Interviewer: How does a small helical binder grip a surface of strands and loops, where nonpolar side chains lie among hydroxyls and backbone groups that water already satisfies? That is the problem on this cupin type-2 domain-containing protein from Aspergillaceae.

The target sequence is MSQPPPQQQNNEQDPPQSTIHPPHNSTPILLPTTTFTGTVYLDLITHSPTASIANVTFTPCARTYWHTHHGGQVIRVTSGSGWICDRGGQARRIKAGDVVWAPPGTTHWHGADEGSVLTHFVVGMGETEWLGEVGEEEYMNRVE

The starting 64-residue minibinder is MTKKEQIAFEIAKALLKAYLRKNGGKPPTKEEIEKYFKKVLKDEPYYLKQAIENMPFVVKEVLK

Predicted starting complex, target first:
Amino acid sequence: MSQPPPQQQNNEQDPPQSTIHPPHNSTPILLPTTTFTGTVYLDLITHSPTASIANVTFTPCARTYWHTHHGGQVIRVTSGSGWICDRGGQARRIKAGDVVWAPPGTTHWHGADEGSVLTHFVVGMGETEWLGEVGEEEYMNRVE
Amino acid sequence: MTKKEQIAFEIAKALLKAYLRKNGGKPPTKEEIEKYFKKVLKDEPYYLKQAIENMPFVVKEVLK
Repeated sequence: MSQPPPQQQNNEQDPPQSTIHPPHNSTPILLPTTTFTGTVYLDLITHSPTASIANVTFTPCARTYWHTHHGGQVIRVTSGSGWICDRGGQARRIKAGDVVWAPPGTTHWHGADEGSVLTHFVVGMGETEWLGEVGEEEYMNRVE
Repeated sequence: MTKKEQIAFEIAKALLKAYLRKNGGKPPTKEEIEKYFKKVLKDEPYYLKQAIENMPFVVKEVLK
């Protein structure tokens, strides 16, 4: 039983290639208050239709709205301390060195502790679905 | 001041405000602020350097 040949795209002549993003000197940008609470800075490394790769810095108390990355999200906490919370649960502490895997379809928020920054490296894959703001009561609903 | 330096200054101010909220009404010493910055920014050498270098201005803006 033979397989059909792959479909060929007329516009694509070259195969995709790896890109190298050296340690950067780019200026972070302030993220919007329609999807983040408090002051949050983005240092974008690269962006494509399938993934965004960035370093993000949350100032004390700052956090994302509830959101879902439809392709999943990898977070490596690079400095500081903060919180992550899955919908239906309580916030759990994350700190420098931790790695978070949020599988496709996970709805969560994350952000800085009230006494620290939180900086993380992030890979967000697929579309991001933004939901509602995390109020103060939800932000403080924690284990540990 | 570059935009990057401005952001570092804003981060230092946000941290000092957070320190004051947590530690009550006693004015902190320079040494206490420096120890705090070194603790929370230990993995952020650029932000730490900027926070220490700008400390007099950070203190003035936050404590006025």

Designer: Every structure and binding effect here is computed rather than measured. The binder's first helix lies across the target's P28, Y41, T59, P60, S116 and V117. From the second helix, Y36 hydrogen-bonds to the backbone of target G115, and the following loop meets target S79 and T119. Each design is compared with the parent, the best one so far.

Interviewer: Take Q to K at position 6, a first-helix residue with no steady target contact. Is that a stronger or a weaker candidate?

Designer: Much weaker, the prediction says. The lysine makes no steady contact either, but the pose shifts. The contacts don't explain why.

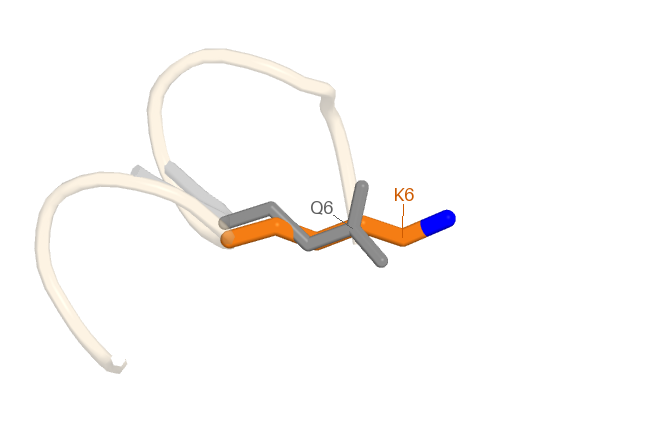
Close-up of Q to K at position 6, with the old side chain gray and the new one orange; target residues, blue in these views, are too distant to appear. Throughout, dashed lines are the polar contacts of just the one model drawn; the text goes by what most predictions agree on, which may be fewer bonds.

Interviewer: The binder's I7 rests against target P28 and Y41. Explain what I to V at position 7 does.

Designer: It sharply impairs predicted binding. Valine reaches both residues, but with one carbon fewer it may fill the space less well.

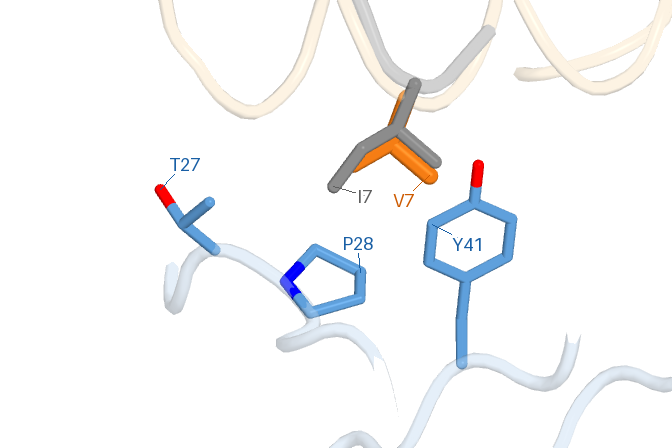
I to V at position 7, with target T27, P28 and Y41.

Interviewer: In the second helix, V40 grazes target G115, S116 and V117. After V to Q at position 40, does the binder hold more or less avidly?

Designer: Far less avidly, by prediction, and no reliable pose emerges. A longer, polar side chain may be hard to accommodate against that loop.

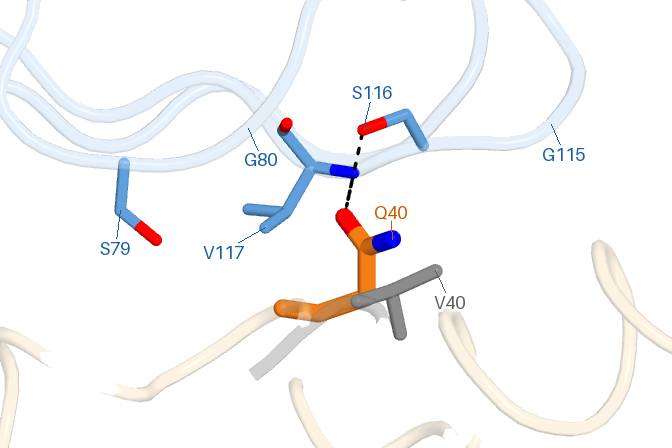
V to Q at position 40, with target S79, G80, G115, S116 and V117.

Interviewer: The binder's I11 leans on target Y41. Is I to V at position 11 likely to be harmful?

Designer: Yes, predicted to be very harmful. The binder's placement becomes uncertain, perhaps because valine covers the aromatic ring less well.

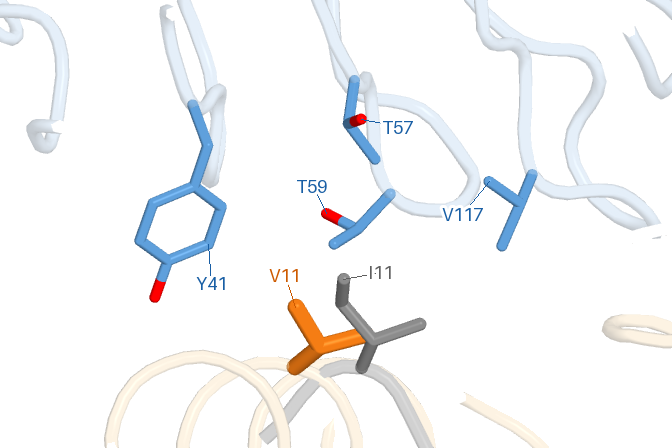
I to V at position 11, with target Y41, T57, T59 and V117.

Interviewer: Would I to L at position 7, the residue against target P28 and Y41, make a stronger or a weaker candidate?

Designer: A far weaker one in the model. Leucine keeps both contacts, but the binder's I11 loses Y41. Since valine also does poorly, isoleucine's particular shape seems to matter along with its size.

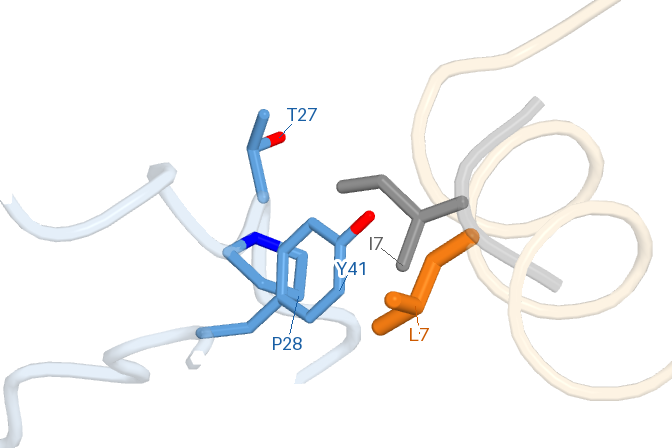
I to L at position 7, with target T27, P28 and Y41.

Interviewer: What does I to M at position 11 do, again at the contact with target Y41?

Designer: It badly impairs computed binding and leaves no dependable pose. Methionine is flexible and unbranched, and valine is short, so this spot probably needs isoleucine's combination of reach and stiffness.

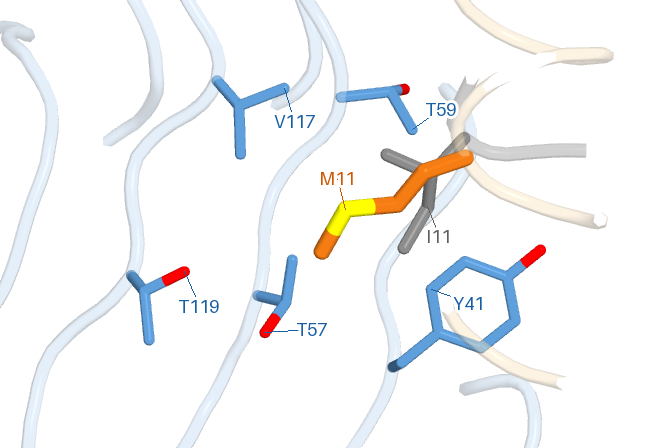
I to M at position 11, with target Y41, T57, T59, V117 and T119.

Interviewer: Late in the first helix, R21 brushes target P60, C61 and E114. Is binding more or less avid after R to Y at position 21?

Designer: Much less avid, as modelled, with no settled pose. Losing a positive charge near the target's E114 could matter, as could adding a rigid ring.

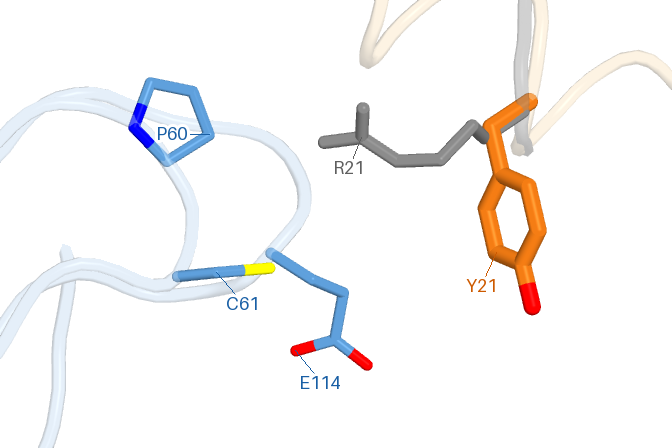
R to Y at position 21, laid onto the parent's pose, with target P60, C61 and E114.

Interviewer: The binder's A18 sits against target P60. Is A to K at position 18 likely to hurt?

Designer: Yes, severely, according to the prediction, which cannot place the binder with confidence. Alanine lets the helix approach the proline closely, and a long, charged lysine probably doesn't fit.

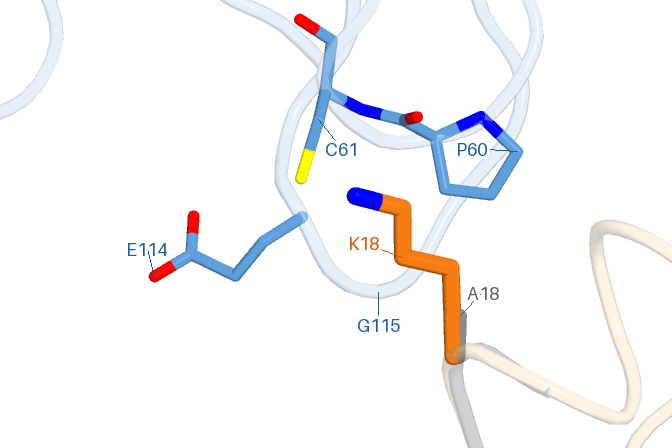
A to K at position 18, laid onto the parent's pose, with target P60, C61, E114 and G115.

Interviewer: Consider V to F at position 40, where valine lightly touches the target's G115 to V117 stretch. Stronger or weaker?

Designer: Predicted to be much weaker, with no trustworthy pose. Phenylalanine and glutamine differ in polarity but both exceed valine in size, which suggests there is little spare room.

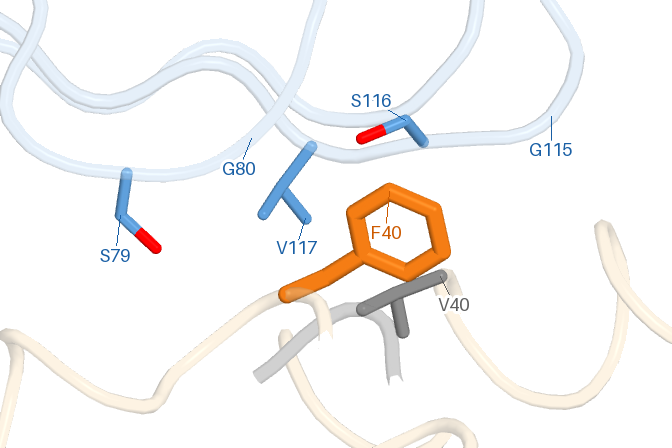
V to F at position 40, with target S79, G80, G115, S116 and V117.

Interviewer: The binder's A14 lies against target T59. Explain the effect of A to G at position 14.

Designer: It impairs predicted binding. Glycine only skims target P60, and the binder's I11 loses Y41. The missing methyl likely costs both packing and helix stability.

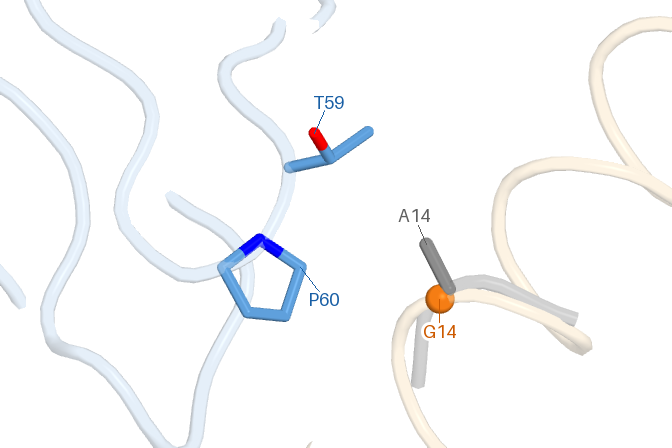
A to G at position 14, with target T59 and P60.

Interviewer: F9, in the binder's first helix, has no lasting target contact. After F to I at position 9, is binding more or less avid?

Designer: Far more avid, the model suggests, and this design becomes the parent. Isoleucine has no lasting contact either, so the interface offers no explanation. It may improve the binder's own packing.

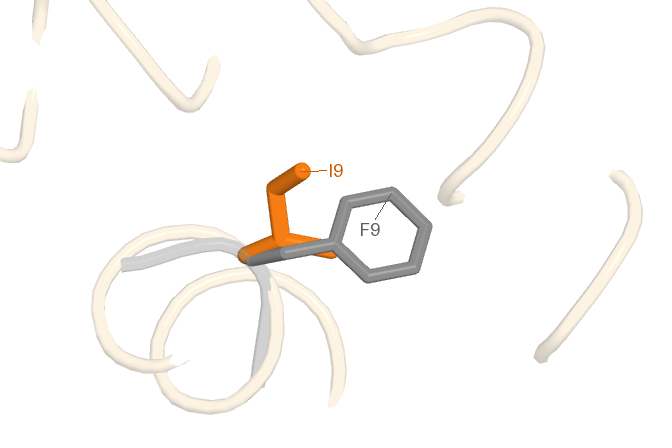
F to I at position 9, with no target residue near enough to draw.

Interviewer: Is V to N at position 40 likely to be harmful, given valine's light touch on target G115, S116 and V117?

Designer: Yes, strongly so in the prediction. Asparagine hydrogen-bonds to target S116, but the binder's D43 and E44 lose their packing against target S79. Taken with glutamine and phenylalanine, this suggests the position needs something both compact and nonpolar.

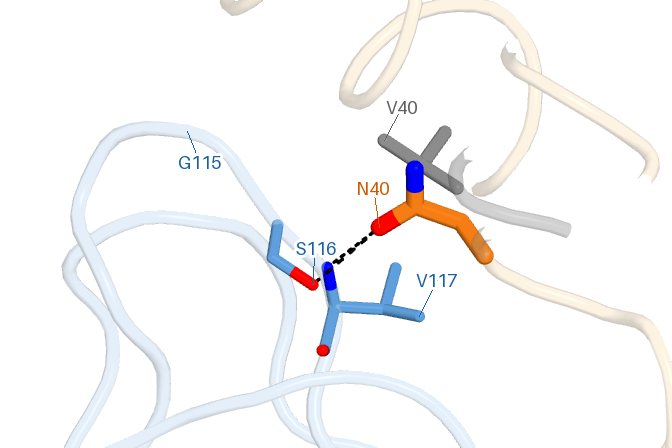
V to N at position 40, with target G115, S116 and V117.

Interviewer: K35, in the binder's second helix, makes no regular contact with the target. Would K to E at position 35 be stronger or weaker?

Designer: Neither; the computed result is about the same, and the parent stays. Glutamate also makes no regular contact, which may be why the charge reversal is tolerated.

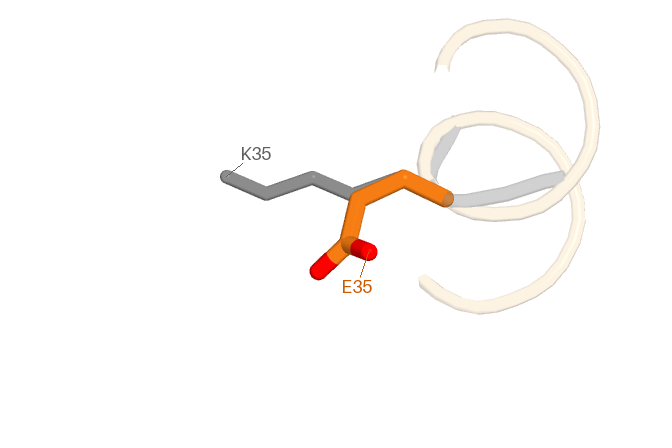
K to E at position 35, with no target residue near enough to draw.

Interviewer: The binder's E10 just reaches target Y41. What does E to R at position 10 do?

Designer: It greatly impairs modelled binding, and the pose becomes unreliable. So slight a contact hardly explains that, though a longer, oppositely charged side chain might disturb the packing around Y41.

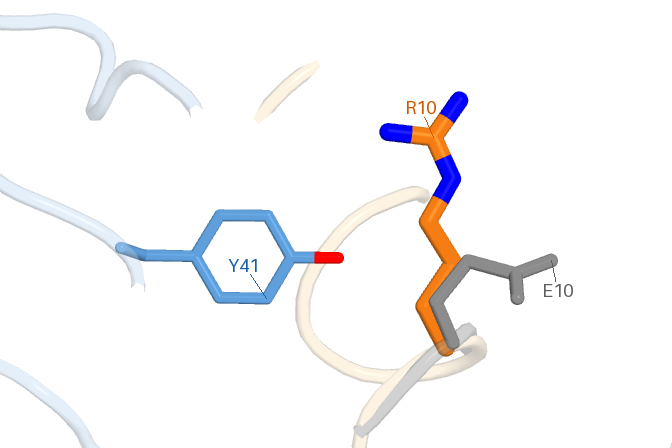
E to R at position 10, with target Y41.

Interviewer: In the third helix, F57 has no steady hold on the target. More or less avid after F to E at position 57?

Designer: Apparently neither; predicted binding looks about unchanged, so the parent is kept. Glutamate stays off the target too, and the interface seems not to depend on this ring.

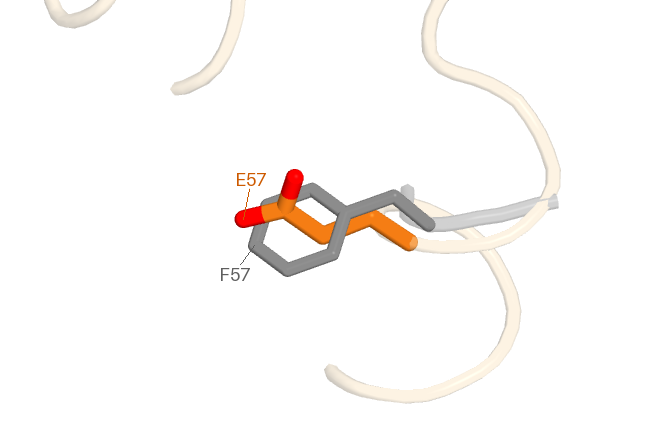
F to E at position 57, with no target residue near enough to draw.

Interviewer: D43, in the loop after the binder's second helix, presses against target S79. Is D to N at position 43 likely to be harmful?

Designer: No, it is predicted to be beneficial, and this becomes the parent, retaining I9. N43 packs against target T78 and hydrogen-bonds to its backbone. The backbones of the binder's V40, K42 and N43 now bond to target S79, while E44 gives up its bond and packing there. V40 also settles against target S116. Unlike aspartate, asparagine can donate a side-chain hydrogen bond to a backbone carbonyl, which plausibly lets the loop reseat.

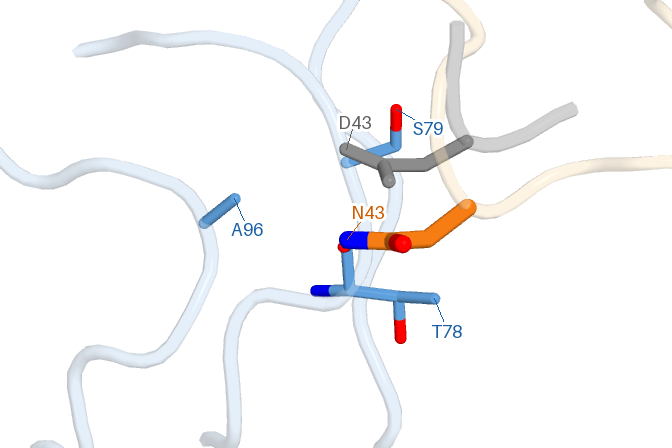
D to N at position 43, with target T78, S79 and A96.

Interviewer: In this parent, E44 hydrogen-bonds to target T119 and packs against it. Would E to L at position 44 give a stronger or a weaker candidate?

Designer: A much weaker one, by prediction. Leucine lies against target S79 and V117, and the binder's P45, Y46 and Y47 gain contacts with target T119, H24 and P28, respectively. But the binder's L15 leaves target P60 and V117, and N43 loses its bond to target T78. Without glutamate's polar anchor, the binder seems to slip, and the new packing doesn't compensate.

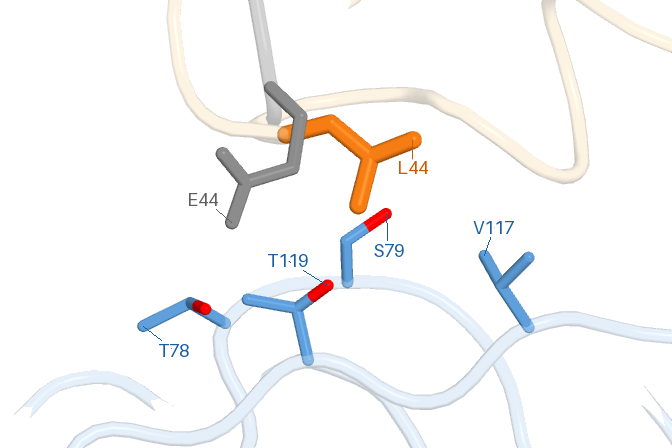
E to L at position 44, with target T78, S79, V117 and T119.

Interviewer: Which design is best overall?

Designer: The one combining F to I at position 9 with D to N at position 43. Its predicted binding is far better than the start's, and its interface is modelled with confidence.

Its sequence is MTKKEQIAIEIAKALLKAYLRKNGGKPPTKEEIEKYFKKVLKNEPYYLKQAIENMPFVVKEVLK

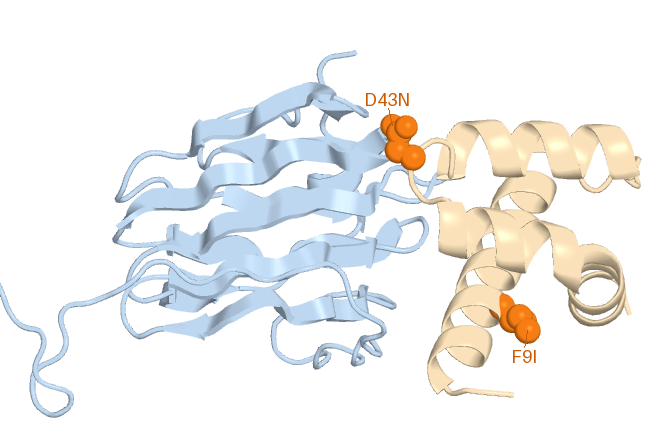
The whole final complex, with the target pale blue, the binder pale orange and the side chains that differ from the start as orange spheres.

Interviewer: What does this target want from a binder?

Designer: The predictions favor a closely fitted nonpolar face on the first helix: isoleucine at 7 and 11 against target Y41, and small alanines at 14 and 18 against target T59 and P60. The binder's L15 covers target P60, S116 and V117, and Y36 bonds to target G115, though neither binder position is varied here.

They also favor compact, nonpolar valine at binder position 40, followed by a polar loop, with asparagine at 43 for target T78 and glutamate at 44 for target T119. Away from the interface, isoleucine is preferred to phenylalanine at 9, while 35 and 57 tolerate glutamate.

They argue against reshaping the isoleucines at 7 and 11, adding bulk at 18 or 40, and trading established contacts for a new hydrogen bond or extra nonpolar packing. The binder's Q6, E10 and R21 also look worth keeping, although they touch the target little or not at all.